Side-chain edits in a minibinder against Capnocytophaga SlyB

The binder covers a long, mostly helical surface of the SlyB protein from Capnocytophaga. One end offers a phenylalanine among small residues, the middle mixes alanine, glutamine and leucine, and the other end is rich in arginine and lysine. All structures and outcomes here come from computation, not from measurement.

Target sequence: MKKVLLMGVLASFMLVSCGTAKSPEMKRLEKQQQALKLNTELNELQMRLTQEQTNNQSLQTEATQANEEATNRTDAFSDANSASASAKKANKAQKALRKASRANRNLAKSNRRIEKLQKDITKLQEKITKLNAEVEFSK

Starting binder, 76 residues: DKIKATYSAEHYEEGGKLYQRIVWTVESPDGKKAEMELIIELSDDESGVDEEDDRLDAAFDAASEKFIAKFIKLIQ

Backbone model:
Amino acid sequence: MKKVLLMGVLASFMLVSCGTAKSPEMKRLEKQQQALKLNTELNELQMRLTQEQTNNQSLQTEATQANEEATNRTDAFSDANSASASAKKANKAQKALRKASRANRNLAKSNRRIEKLQKDITKLQEKITKLNAEVEFSK
Amino acid sequence: DKIKATYSAEHYEEGGKLYQRIVWTVESPDGKKAEMELIIELSDDESGVDEEDDRLDAAFDAASEKFIAKFIKLIQ
Repeated sequence: MKKVLLMGVLASFMLVSCGTAKSPEMKRLEKQQQALKLNTELNELQMRLTQEQTNNQSLQTEATQANEEATNRTDAFSDANSASASAKKANKAQKALRKASRANRNLAKSNRRIEKLQKDITKLQEKITKLNAEVEFSK
Repeated sequence: DKIKATYSAEHYEEGGKLYQRIVWTVESPDGKKAEMELIIELSDDESGVDEEDDRLDAAFDAASEKFIAKFIKLIQ
């Protein structure tokens, strides 16, 4: 009877201890789980960076082509012989410049998104490195 | 005896915001000049991109239409 009562009390204390104090092994396991989660997030950011870099290459081509067309139409504007011809060529140049403005705007936004992704990746890599070091030290 | 025309577009950051600056200049052979300068703030937000592009294109069209009218009047 005393042995059974003592085992029951020990089990209750063990349950309370598990609920209020974490063992060194439990703390290390939790850090390992956090490191795995952060690595998953890192993979997602790297995938997004790759997707944006691919989009950026397309936007660079579009901007280059639009800038060349805008230059060509501006040069043709320079050859006008009359007010009427100047107006017609100016309107064509306006349309080409609008397209170039949009293409360069899209490229600038993409460049900024890449910069932000690279910064976030760097910060996350540093956090993972710290966490891995903490896990290694706790062994 | 040709009209001299140039354009430039550049992007810069100021106060954490992204801007596009467009300059379009023309000069007649007799030295008469016209210039358009347009500064447009670009949104970082991906939502509403089509509406932003429509608004910014409209701003460009309005500014360039005034510029073309001014230059045509200048060379008449």

Each variant is made from the template, the best design so far, and compared with it. Edits are always to the binder and carry forward only when their variant becomes the template.

In the first strand, binder Tyr7 rests against target Ala70 and Leu97, while loop residue Ser43 grazes target Lys109. Would changing tyrosine 7 to threonine and serine 43 to isoleucine give a better predicted binder?

Prediction: No, an equivalent one, so the template stays. Thr7 keeps target Leu97 and trades Ala70 for Thr74, and Ile43 remains peripheral. One small contact may simply replace another.

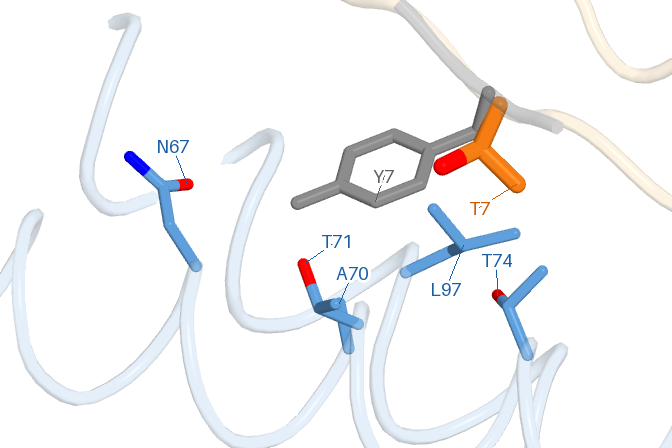
Tyrosine 7 to threonine, with the old side chain gray, the new one orange, and target residues including Ala70, Thr74 and Leu97 blue. These views use one predicted model apiece and draw its polar contacts as dashes; the text goes by what most predictions agree on, which may be fewer bonds.

Binder Ile3, in a loop, touches target Ser78 and hydrogen-bonds to it through the backbone. With isoleucine 3 to lysine and tyrosine 7 to arginine, how does modelled binding compare with the template's?

Prediction: It is about the same. Lys3 loses those bonds, while Arg7 keeps the tyrosine's partners and hydrogen-bonds to target Asn67. Loss and gain may cancel.

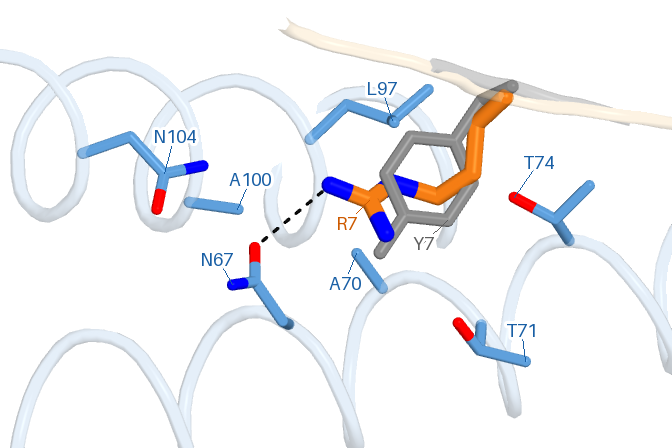
Tyrosine 7 to arginine, with target Asn67, Ala70 and Leu97.

Binder loop residue Lys2 skims target Ser78 and Asp79, and helix residue Phe71 leans on target Phe77. Do lysine 2 to tyrosine and phenylalanine 71 to isoleucine leave predicted binding intact?

Prediction: Yes, essentially untouched. Tyr2 lies against target Ser78 and Ile71 still reaches Phe77, suggesting that this hydrophobic contact does not require a ring.

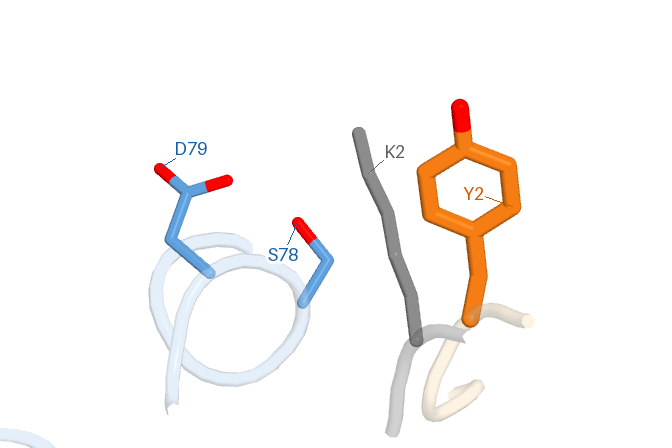
Lysine 2 to tyrosine, with target Ser78 and Asp79.

In the second strand, binder Gln20 hydrogen-bonds to target Ser101. Does glutamine 20 to glutamate, together with isoleucine 3 to asparagine beside target Ser78, make the modelled association less stable?

Prediction: Yes, it becomes less stable. Both new residues make only glancing contact, and binder Trp24 leaves target Phe77 and Gln94. Losing the glutamine's hydrogen bonds may matter, since glutamate cannot donate as an amide does, but the two edits cannot be separated here.

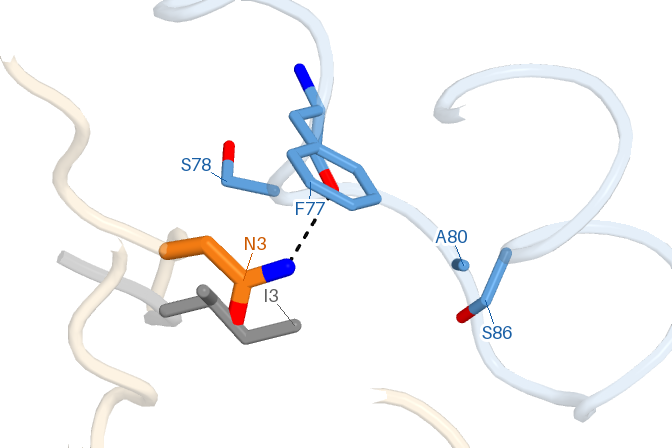
Isoleucine 3 to asparagine, with target Phe77, Ser78, Ala80 and Ser86.

On the binder helix, Leu56 lies against target Arg105 and Glu65 hardly reaches target Gln94. Were the binder to carry leucine 56 to glutamine and glutamate 65 to histidine, how would it fare?

Prediction: Likely on par with the template. Gln56 adds a hydrogen bond to target Arg105, and His65 settles against Gln94. The added contacts bring no evident benefit.

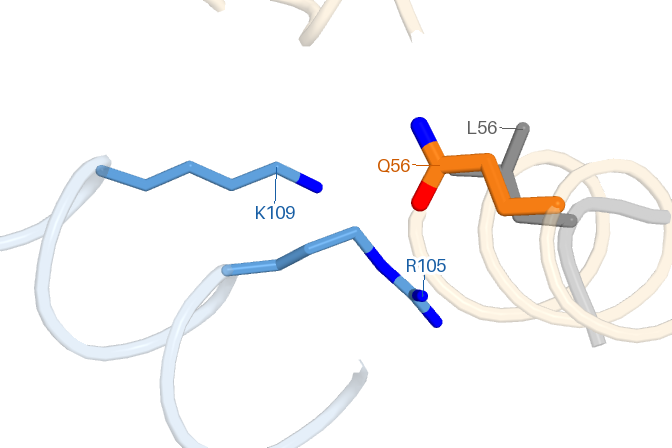
Leucine 56 to glutamine, with target Arg105 and Lys109.

Binder Asp53, also helical, forms a salt bridge with target Arg105. Would aspartate 53 to asparagine, with glutamate 65 to asparagine near target Gln94, give a better predicted binder?

Prediction: Yes, a better one, and it becomes the template. Asn53 hydrogen-bonds to target Arg105 and Asn106 and touches Arg102. Binder Asn65 bonds to target Gln94, and binder Gln20 gains a bond to Arg105. This wider network plausibly outweighs the lost salt bridge, though neither edit can be credited alone.

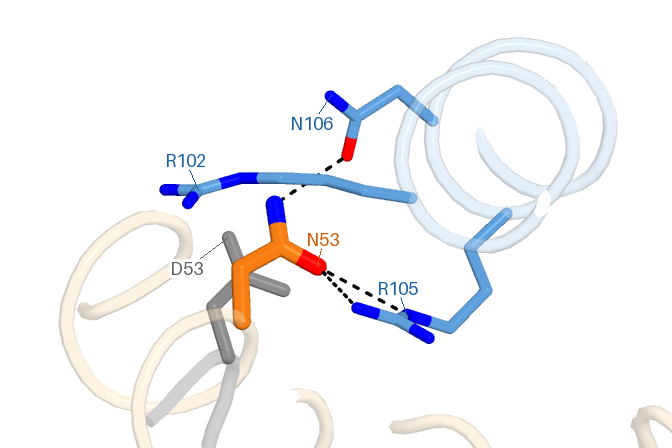
Aspartate 53 to asparagine, with target Arg102, Arg105 and Asn106.

Binder Ile3 holds target Ser78 through backbone hydrogen bonds, and second-strand Val26 touches target Phe77. With isoleucine 3 to asparagine and valine 26 to leucine, how does modelled binding compare with the template's?

Prediction: It is tighter, and both edits carry forward. Asn3 hydrogen-bonds to target Ser78, Ser86 and the backbone of Phe77 and Ala80, while Leu26 keeps the Phe77 contact. The small amide appears to suit exposed backbone where the target helix gives way to a loop. It made none of these bonds in the earlier Glu20 variant, so its setting probably matters.

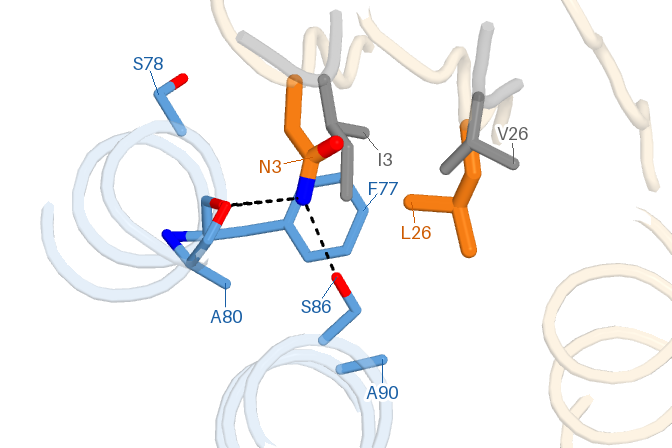
Isoleucine 3 to asparagine and valine 26 to leucine, with target Phe77, Ser78, Ala80 and Ser86.

Binder Asp45 sits in a loop, only brushing target Lys109. Does aspartate 45 to glutamate leave predicted binding intact?

Prediction: Yes, essentially untouched. Glu45 has the same charge and equally faint contact, so its extra length probably has little to act on.

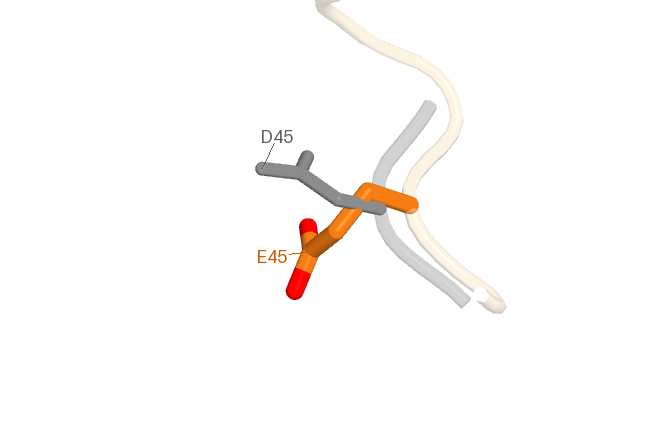
Aspartate 45 to glutamate, with no target residue near enough to draw.

Binder Asn3 bonds to target Phe77, Ser78, Ala80 and Ser86. Does asparagine 3 to leucine make the modelled association less stable?

Prediction: Yes, stability falls. Leu3 touches target Phe77 and has a backbone bond with Ser78, but the side-chain hydrogen bonds vanish. Since leucine is similar in size, this single edit points to the amide as the useful feature.

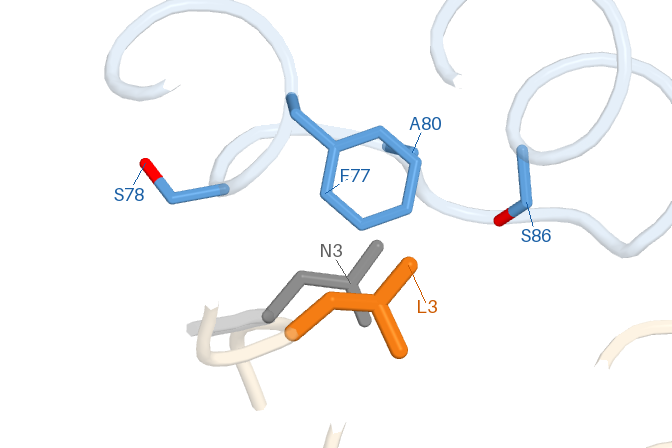
Asparagine 3 to leucine, with target Phe77, Ser78, Ala80 and Ser86.

On the binder helix, Ser64 sits against target Gln94 and hydrogen-bonds to it. Were the binder to carry serine 64 to glutamine, how would it fare?

Prediction: Likely far worse than the template. Gln64 touches target Gln94 without the hydrogen bond, and binder Trp24 and Phe60 both lose contact with that residue. The longer side chain probably crowds a closely fitted spot.

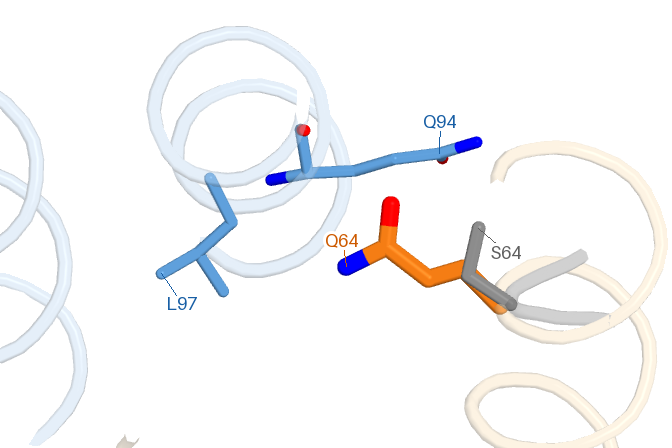
Serine 64 to glutamine, with target Gln94 and Leu97.

One helical turn along, binder Ile68 contacts target Ala90 and Gln94. Would isoleucine 68 to tyrosine give a better predicted binder?

Prediction: No, a worse one. Tyr68 keeps target Ala90 but exchanges Gln94 for Phe77, and binder Asn3 loses its bonds to target Phe77 and Ser86. The bulky ring may disturb that neighbouring network.

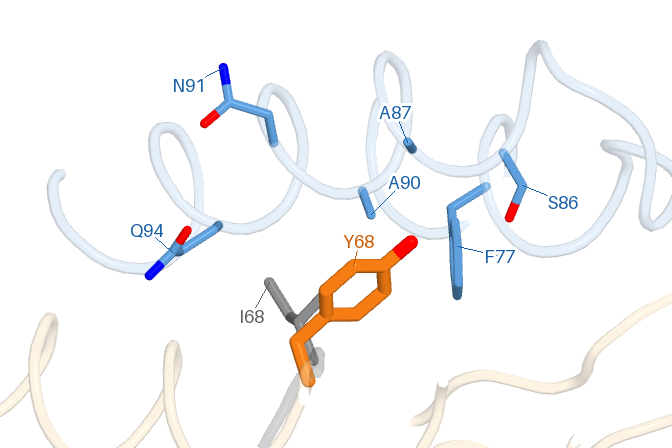
Isoleucine 68 to tyrosine, with target Phe77, Ala90 and Gln94.

From the binder helix, Phe60 covers target Gln94, Leu97 and Arg98, while Asn3 bonds around the target loop. With asparagine 3 to tryptophan and phenylalanine 60 to glycine, how does modelled binding compare with the template's?

Prediction: It is much weaker. Trp3 merely rests on target Ser78, and Gly60 makes no lasting contact. Lost hydrogen bonds, lost central packing and glycine's tendency to loosen helices could all contribute.

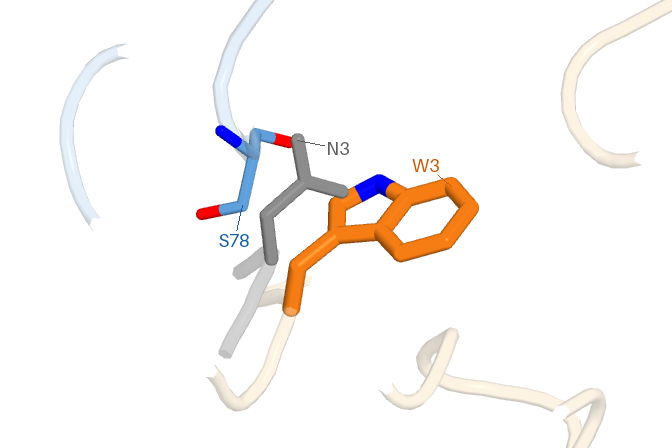
Asparagine 3 to tryptophan, with target Ser78 and the old binder laid onto the new pose.

In the second strand, binder Leu18 meets target Ala108, Lys109 and Arg112. Does leucine 18 to tyrosine, with phenylalanine 60 to tryptophan over the central patch, leave predicted binding intact?

Prediction: Yes, essentially untouched. Both rings keep the old partners and add hydrogen bonds to the target backbone, Tyr18 at Ala108 and Trp60 at Gln94. Binder Gly16 loses its bond to target Arg112. These sites seem to tolerate larger aromatics without net gain.

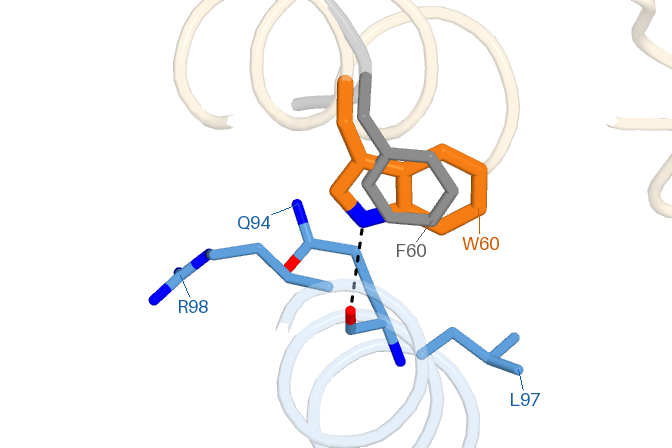
Phenylalanine 60 to tryptophan, with target Gln94, Leu97 and Arg98.

Binder loop residue Asp44 forms a salt bridge with target Arg112. Does aspartate 44 to asparagine make the modelled association less stable?

Prediction: No, stability is about the same. Asn44 hydrogen-bonds to the same arginine, apparently an adequate substitute for the charge pair.

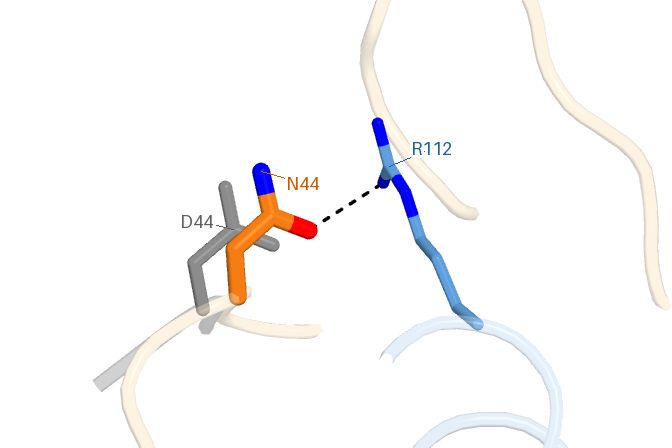
Aspartate 44 to asparagine, with target Arg112.

On the binder helix, Asp57 touches target Arg98 and forms salt bridges with Arg102 and Arg105. Were the binder to carry aspartate 57 to tryptophan, plus asparagine 3 to phenylalanine at the target loop, how would it fare?

Prediction: Likely far worse than the template. Trp57 lies against target Arg98 and Arg102 with both bridges gone, and binder Asp54 loses its own bridge to Arg102. Phe3 keeps only target Phe77. Removing polar contacts at two sites probably explains the drop, though each edit's share is unknown.

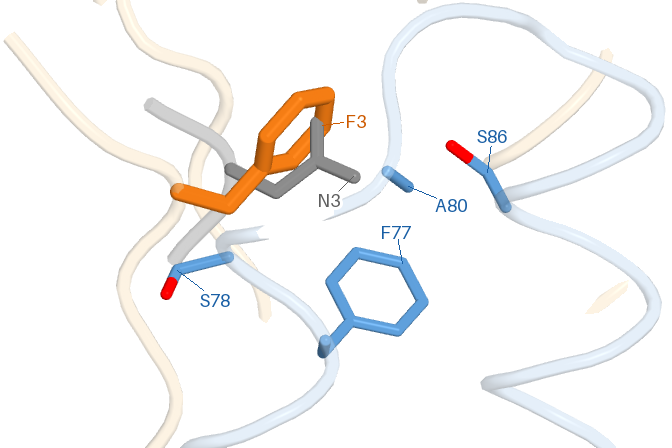
Asparagine 3 to phenylalanine, with target Phe77, Ser78, Ala80 and Ser86.

Binder Tyr7 now touches target Leu97, and Gln20 hydrogen-bonds to target Ser101 and Arg105. Would tyrosine 7 to serine and glutamine 20 to aspartate give a better predicted binder?

Prediction: No, a much worse one. Ser7 bonds to target Thr74 and keeps Leu97. Asp20 forms a salt bridge with target Arg105 and still bonds to Ser101, but no longer to its backbone. Glutamate lost that bond too, hinting that position 20 prefers an amide, although neither edit is isolated and the contacts hardly explain so large a fall.

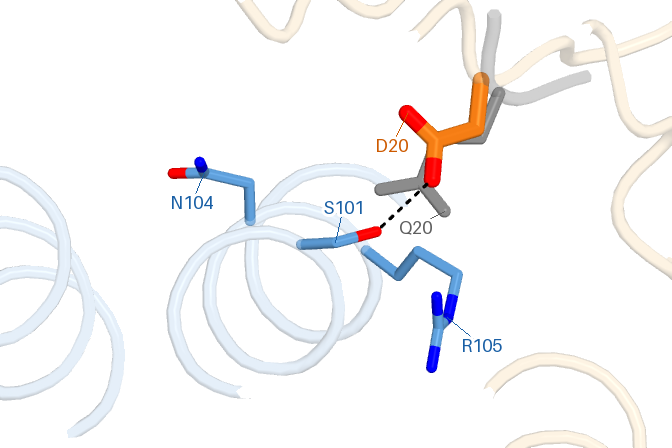
Glutamine 20 to aspartate, with target Ser101, Asn104 and Arg105.

In the first strand, binder Ala9 has no consistent contact with the target. With alanine 9 to isoleucine, how does modelled binding compare with the template's?

Prediction: It is tighter, and the variant becomes the template. Ile9 reaches target Ala100, Ser101 and Asn104, while binder Tyr7 gains contacts with target Thr71 and Thr74. The branched side chain, well suited to a strand, probably fills space that alanine leaves open.

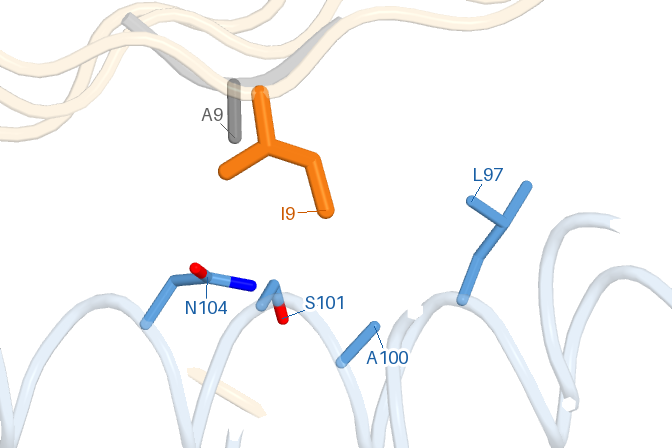
Alanine 9 to isoleucine, with target Ala100, Ser101 and Asn104.

The best design overall combines isoleucine 3 to asparagine, alanine 9 to isoleucine, valine 26 to leucine, aspartate 53 to asparagine and glutamate 65 to asparagine. It ranks far above the starting binder, and its interface is predicted with confidence.

Its sequence: DKNKATYSIEHYEEGGKLYQRIVWTLESPDGKKAEMELIIELSDDESGVDEENDRLDAAFDAASNKFIAKFIKLIQ

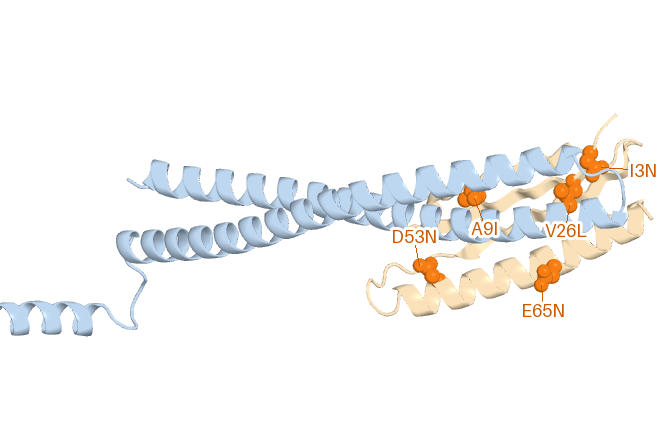
The whole final complex, with the target pale blue, the binder pale orange, and side chains that differ from the start as orange spheres.

Near target Phe77, the predictions favor asparagine at binder position 3, bonding to exposed backbone and Ser86, with hydrophobic residues at binder positions 26 and 71. In the middle, they favor isoleucine at binder positions 9 and 68 and a small serine at 64. Binder Trp24 and an aromatic at 60 cover target Gln94 and Leu97.

Toward the basic end, the favored design keeps binder Gln20 and sets Asp57 against target Arg102 and Arg105. Asparagines at binder positions 53 and 65 are favored as a pair, so hydrogen-bonding amides can serve even on this positively charged surface. Binder loop positions 43 to 45 tolerate the edits tried.

The predictions argue against leucine at binder position 3 and added bulk at 64 or 68. On the weaker evidence of paired edits, they also discourage aromatics at 3, acids at 20, tryptophan at 57 and glycine at 60.